Binder edits against a family I36 peptidase inhibitor

The binder covers an exposed strand and neighbouring loops on a family I36 peptidase inhibitor from Streptosporangiaceae. It is a 94-residue minibinder whose second strand pairs with that target strand, while its second and third helices meet a loop rich in hydrophobic residues. All structures and binding effects here are computed, not measured.

Target sequence: MRTWRKLSTLAAAATLAGGLVLAGTPAAAAEERAPRKNAAATAYAAENSGCNGWACVKIVGSGGRVDQIQAYTNFWAVLSFYGHFRIFGPDFAYNTPDRNNSHTLIHYRNIGRSYANGSKFCVEAYQKNSDGSYTRRGLPCVYTPIS

Starting binder: DDDDEEEEEAIEAALREGFRVPQFVEGDDGTLIPQPGVLITLEMLEAIVARERAAGNTSPAAARRLADYFRSLGAPPENVALLERFFEFRLRRQ

In silico complex, binder last:
Amino acid sequence: MRTWRKLSTLAAAATLAGGLVLAGTPAAAAEERAPRKNAAATAYAAENSGCNGWACVKIVGSGGRVDQIQAYTNFWAVLSFYGHFRIFGPDFAYNTPDRNNSHTLIHYRNIGRSYANGSKFCVEAYQKNSDGSYTRRGLPCVYTPIS
Amino acid sequence: DDDDEEEEEAIEAALREGFRVPQFVEGDDGTLIPQPGVLITLEMLEAIVARERAAGNTSPAAARRLADYFRSLGAPPENVALLERFFEFRLRRQ
């Protein structure tokens, strides 16, 4: 059973995550090897996540290695909205397509790079207004190292 | 009355284990890939109730809109019927 899989809203909601990624740790709950051929072939993964306003961000990887960044709707703030996310880090930024977003839809980008400790990764939620303009509804950020 | 209280308790019991709705991921090319479902819990439903009450949305129409929302997410039909009644009861309570 994949109860939100800790991927969706779990950083704030205390439930949690990740069918294809190895077990993540809770973001900063303040508070979690030498490669063998088999262990080296199986990527060791953890995650940091956080929510602010209508958005949540998650980075998946280990230490300074960021393999994937995710954006999704913060269920505890809004059921759904029409608009997009802007997903960005130290050396990238991109917008997801405008669509109806709920916590059941996760946007992701594969990264596969290492970053210095303290590197910042964020998601912005943008609601599309009836006149075509956008209102920012959240800006969660998380940081390396991923623990 | 007693019938309403009994019905509300039965609905709450039926929803206590939660129910699943489909989940999707969207990659770089915009393709939606289905995932194992997301569990909707009673705690999540109560959070919706609190938010709707704070917004003044306590009518039977509000309850129907919320049930329709879960239908649109792909909730099982039997859960959708329970949800409309659940929201009717909860939205009118203090």

Each round edits the best binder so far, called the reference, and is judged against it.

Problem: What is P76E, in a binder loop, predicted to do to binding?

Solution: Nothing notable, so the reference stays. The pose shifts, but neither proline nor glutamate makes lasting contact with the target, which probably explains the indifference.

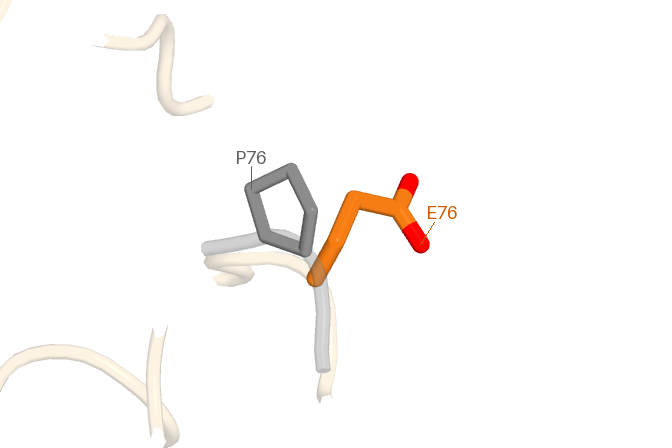
P76E, with the old binder overlaid on the new pose, the old side chain gray and the new orange; target residues, blue elsewhere, are too distant to draw. In every panel, a dashed line is a polar contact in that particular model; a bond that most other predictions lack is treated as absent in the text.

Problem: Would M44V, in the second helix, hurt the binder's modelled grip?

Solution: Yes, so it is dropped. Met44 touches the target's Phe75, Trp76 and His103, whereas valine reaches only Phe75. In the shifted pose, binder Tyr69 gains a hydrogen bond to target His103, apparently too little to replace methionine's reach.

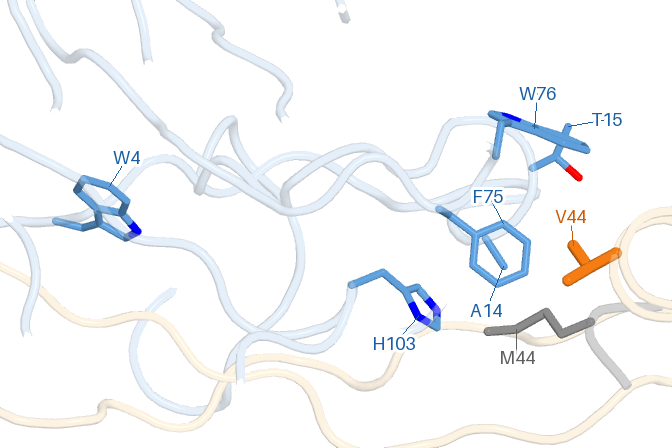
M44V beside target Phe75, Trp76 and His103.

Problem: Suppose E26V were present in the second strand. Would predicted binding be poorer?

Solution: No, better, and E26V is carried forward. Glu26 forms a salt bridge with target Arg99, touches Pro97 and His107, and hydrogen-bonds to His107. Valine rests against target Leu105 and His107, keeping the backbone bond to Ile106 but not that to Tyr108. The pose moves, and binder Met44 leaves target His103. A compact, nonpolar residue that favors strands plausibly outweighs these losses.

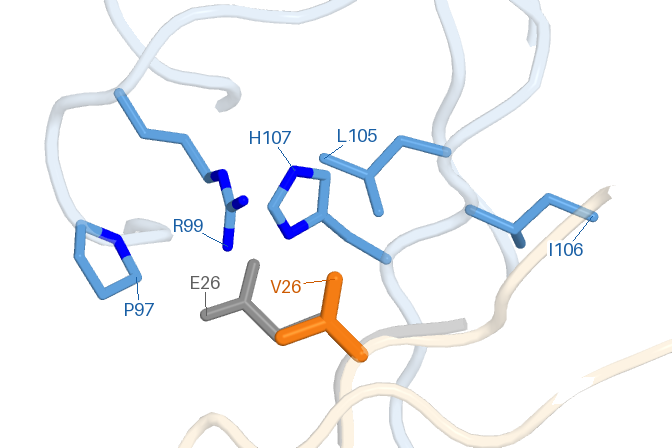
E26V among target Arg99, Leu105 and His107.

Problem: Is V26W expected to make a better or a worse binder?

Solution: A much worse one, so Val26 stays. Tryptophan retains valine's contacts, adding target Arg99 and a backbone bond to Tyr108, while binder Arg51 gains a bond to the backbone of target Ala77. These gains do not explain the result, though the bulky ring may force a less favorable pose.

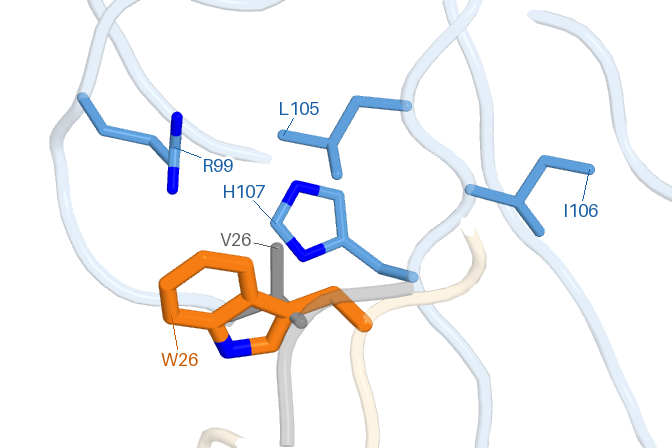
V26W with target Arg99, Leu105 and His107.

Problem: Does L73M, in the third helix, improve predicted binding?

Solution: No, it makes it far worse and is discarded. Leucine and methionine both lie against target Thr104. The pose shifts, but the contacts offer no clear cause.

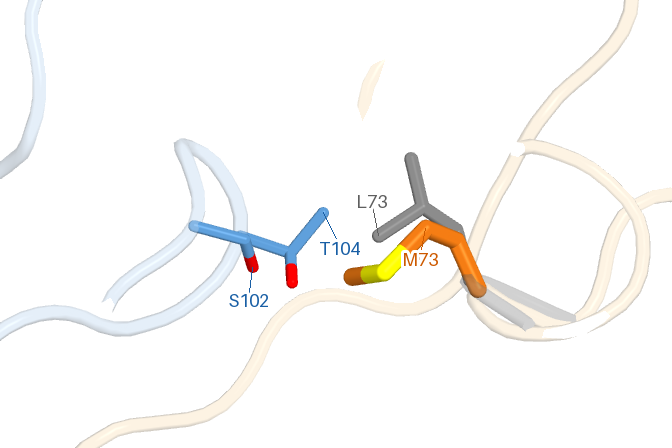
L73M near target Ser102 and Thr104, with the old binder overlaid on the new pose.

Problem: What does F24W, in the second strand, do to computed binding?

Solution: It strengthens it, and Trp24 joins the reference. Both residues form backbone hydrogen bonds with target Thr104 and Ile106. The pose adjusts, but this unchanged pairing leaves the gain unexplained.

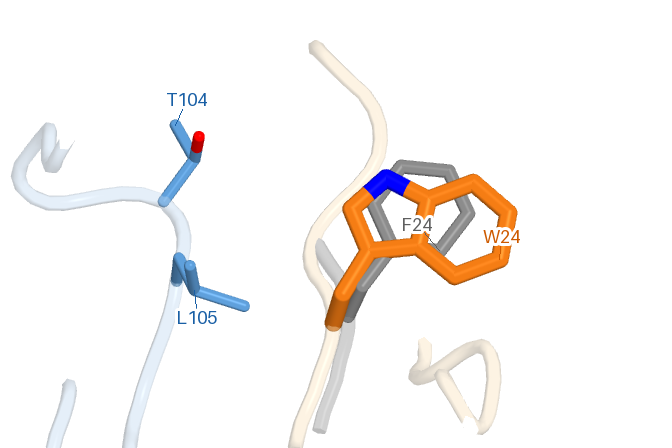
F24W near target Thr104 and Leu105, with the old binder overlaid on the new pose.

Problem: Would G27F, in the same strand, hurt the binder's grip?

Solution: No, binding is predicted to hold steady, and Gly27 stays. Glycine only grazes target Tyr108 and Arg109. Phenylalanine settles against Tyr108 in a shifted pose, but the added contact brings no evident benefit.

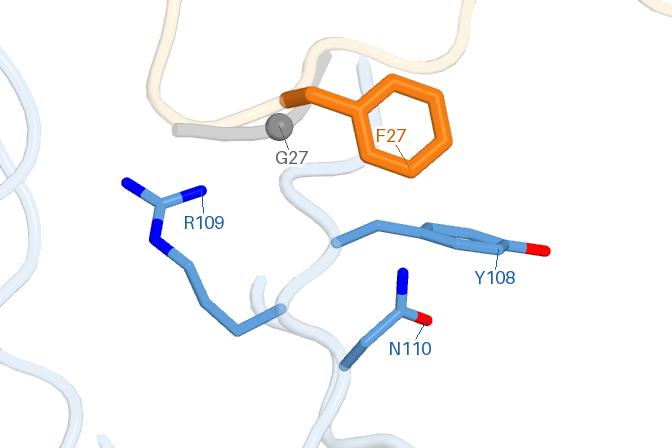
G27F beside target Tyr108, Arg109 and Asn110.

Problem: Suppose W24Y were present. Would this be a poorer binder?

Solution: No, it is predicted to be about as good, and Trp24 remains. Tyrosine preserves the backbone bonds to target Thr104 and Ile106, and binder Arg51 meets target Ala77 as the pose moves. Either ring seems compatible with the strand pairing.

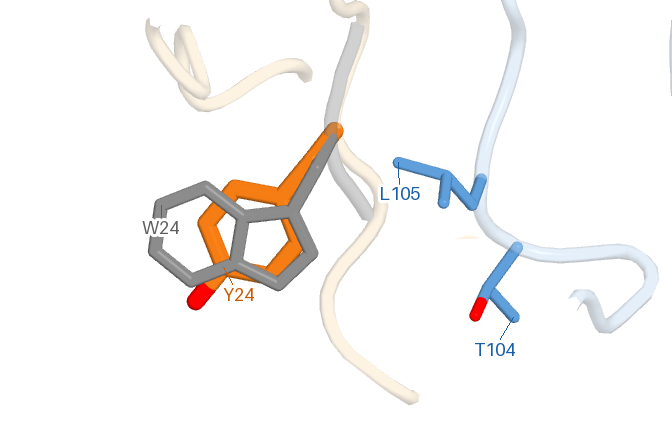
W24Y beside target Thr104 and Leu105.

Problem: Is V26Y expected to give a better or a worse binder?

Solution: A far worse one, so it is rejected. In the current reference, Val26 touches target Leu105 and His107 and has backbone bonds to Ile106 and Tyr108. Tyrosine trades Leu105 for Pro97 and loses the Tyr108 bond. As with tryptophan, a large ring may displace the strand.

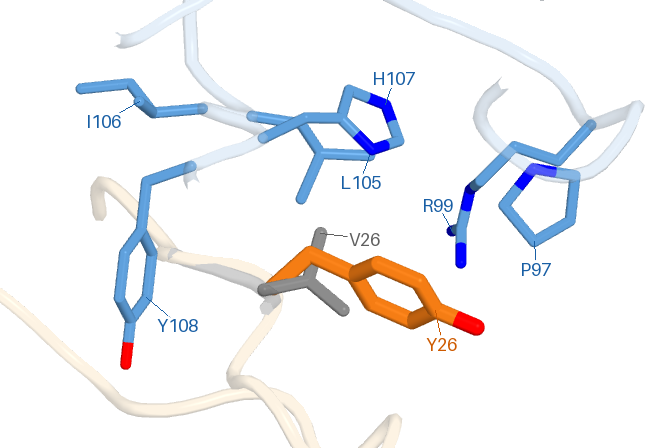
V26Y among target Pro97, Leu105, His107 and Tyr108.

Problem: Does Q23H/V26L, in the second strand and the loop before it, improve predicted binding?

Solution: No, it makes it much worse, and neither edit is kept. Gln23 touches target Thr104 and Ile106, histidine only Thr104. Leu26 keeps the backbone bonds but loses valine's contact with target Leu105 and His107. Leucine's shape may fit poorly, although either edit could be responsible.

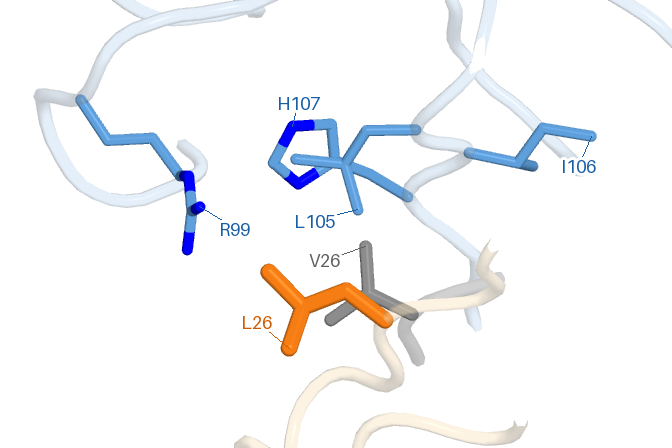
V26L near target Leu105, Ile106 and His107, with the old binder overlaid on the new pose.

Problem: What does V26D do to modelled binding?

Solution: It weakens it sharply, so valine stays. Aspartate gains a salt bridge to target Arg99 and a hydrogen bond to His107, but gives up Leu105 and the Tyr108 backbone bond. Binder Leu73 also slips off target Thr104. As with glutamate, charge pairing seems a poor substitute for valine's nonpolar fit.

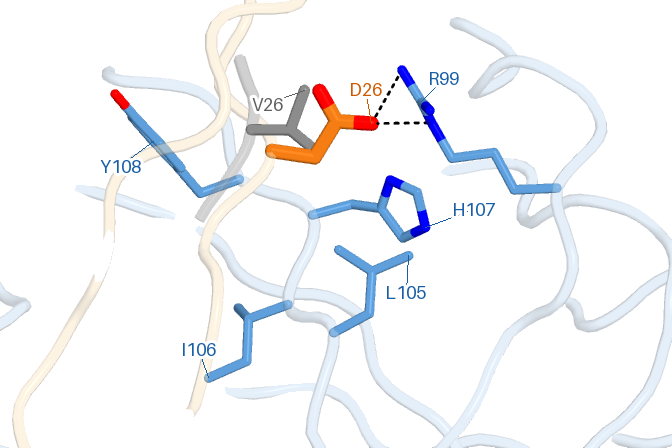
V26D among target Arg99, Leu105, His107 and Tyr108.

Problem: Would I33L/A47L, in the third strand and second helix respectively, hurt the predicted grip?

Solution: Yes, and both are dropped. Residue 33 only brushes target Tyr108 either way. Leu47 keeps alanine's contact with target Trp76 and adds Trp4. These contacts do not account for the decline, and neither edit can be singled out.

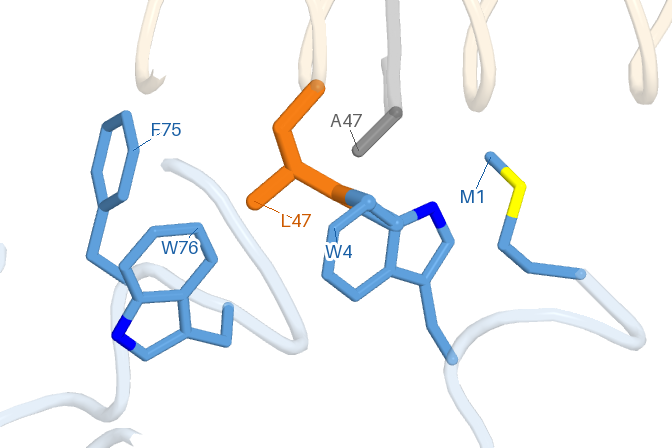
A47L near target Trp4, Phe75 and Trp76.

Problem: Suppose M44I were present. Would computed binding be poorer?

Solution: Yes, far poorer, so Met44 remains. Isoleucine holds target Phe75 but loses Trp76. In the altered pose, binder Val38 replaces Leu73 against target Thr104, and binder Arg51 meets target Leu79. Like valine, this branched residue appears unable to span both aromatic rings.

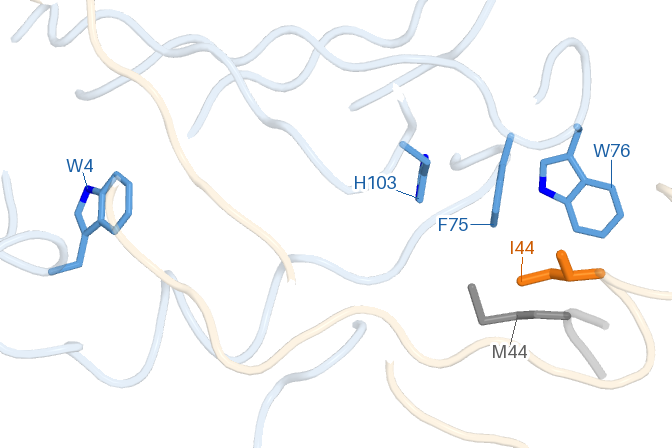
M44I beside target Phe75, Trp76 and His103.

Problem: Is M44L/L66N, in the second and third helices, predicted to make a better or a worse binder?

Solution: A much worse one, and it is set aside. In the reference, Met44 lies against target Phe75 and Trp76, and Leu66 skims target Leu79. The variant cannot be placed reliably, so its contacts are unknown. Losing methionine, putting polar asparagine in a hydrophobic position, or both could be the cause.

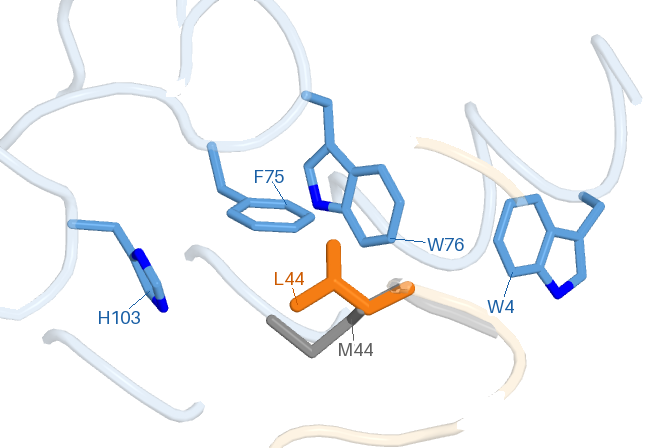
M44L near target Phe75 and Trp76, with the variant overlaid on the earlier pose.

Problem: Does V25F/I48V, in the second strand and second helix, improve predicted binding?

Solution: Yes, and both edits enter the reference. Val25 touches target Tyr108, whereas phenylalanine also reaches Leu20 and Ile106. Val48 keeps isoleucine's contacts with target Phe75 and Leu79. Binder Asp28 gains a salt bridge to target Arg109, and binder Ile33 and Arg51 settle against target Tyr108 and Ala77 respectively. Broader hydrophobic coverage may help, but the credit belongs to the pair.

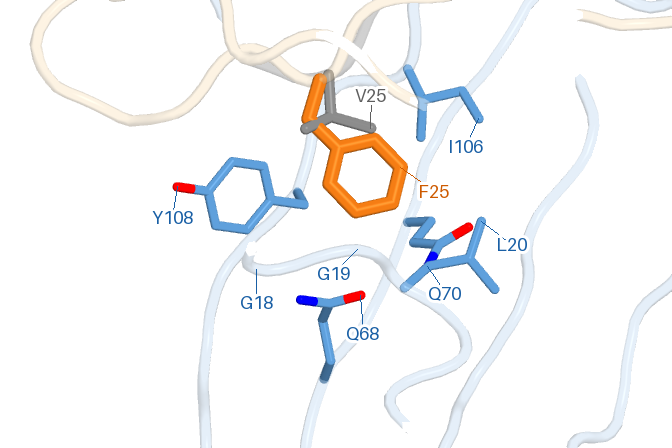
V25F among target Leu20, Ile106 and Tyr108, with the old binder overlaid on the new pose.

Problem: What does F70K, in the third helix, do to computed binding?

Solution: It weakens it greatly, so Phe70 stays. Phenylalanine rests against target Phe75, while lysine finds no stable target partner in the shifted pose. A charged chain probably suits this hydrophobic patch poorly.

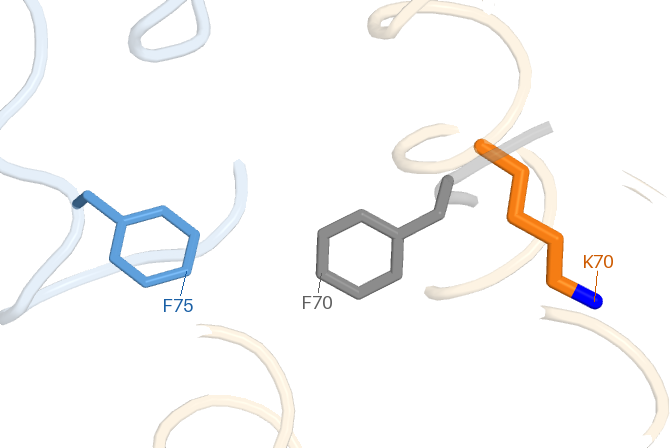
F70K beside target Phe75.

Problem: Would E43A, in the second helix, hurt the binder's grip?

Solution: No, binding is expected to hold steady, and the reference is unchanged. Glu43 leans on target Trp76, which alanine hardly reaches in the new pose, suggesting that this contact contributes little.

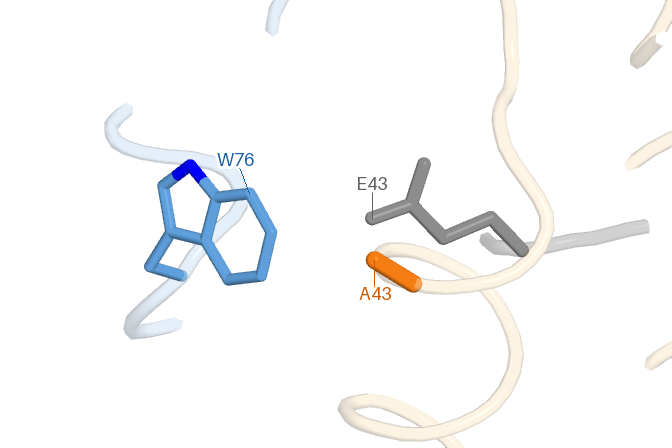
E43A beside target Trp76.

Problem: Suppose V48R were present. Would predicted binding be poorer?

Solution: Yes, so Val48 is retained. Arginine keeps valine's contacts with target Phe75 and Leu79 and adds a hydrogen bond to the Phe75 backbone. As the pose shifts, binder Tyr69 also bonds to target His103. The cost of placing a charge among hydrophobic groups may exceed these gains.

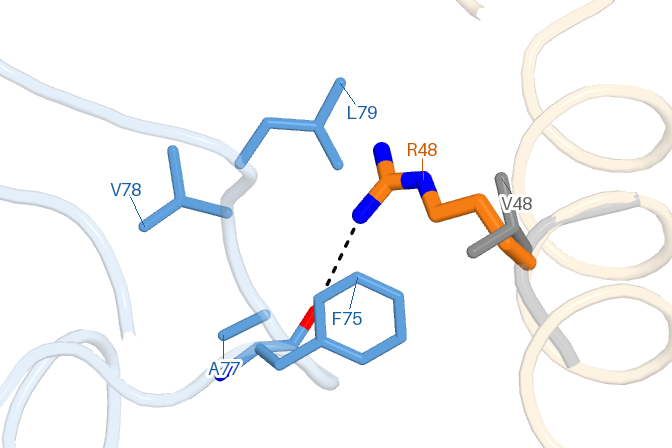
V48R near target Phe75 and Leu79, with the old binder overlaid on the new pose.

The best design overall carries F24W/V25F/E26V/I48V. It is predicted to bind far better than the start, with a confidently modelled interface.

Final binder: DDDDEEEEEAIEAALREGFRVPQWFVGDDGTLIPQPGVLITLEMLEAVVARERAAGNTSPAAARRLADYFRSLGAPPENVALLERFFEFRLRRQ

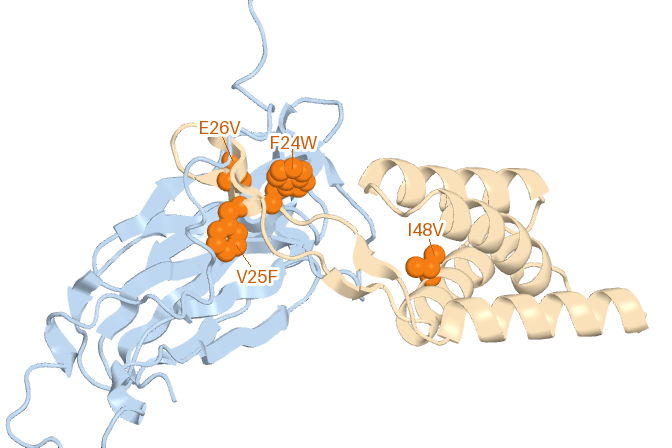
The final complex, with the target pale blue, the binder pale orange and side chains that differ from the start as orange spheres.

The predictions favor a binder strand whose residues 24 and 26 pair with the backbone of target Thr104, Ile106 and Tyr108. Binder position 24 does best with tryptophan or tyrosine, and position 26 with compact valine against target Leu105 and His107, rather than an aromatic or acidic residue. Binder Phe25, covering target Leu20, Ile106 and Tyr108, is favored together with Val48.

Around target Phe75, Trp76 and Leu79, the predictions favor hydrophobic binder side chains: long, flexible Met44, nonpolar Val48 and aromatic Phe70, with Leu73 kept against target Thr104. Binder positions 27, 43 and 76 tolerate the edits tried. Avoid branched residues at 44, positive charges at 48 and 70, and methionine at 73, and do not assume that an extra contact means stronger predicted binding.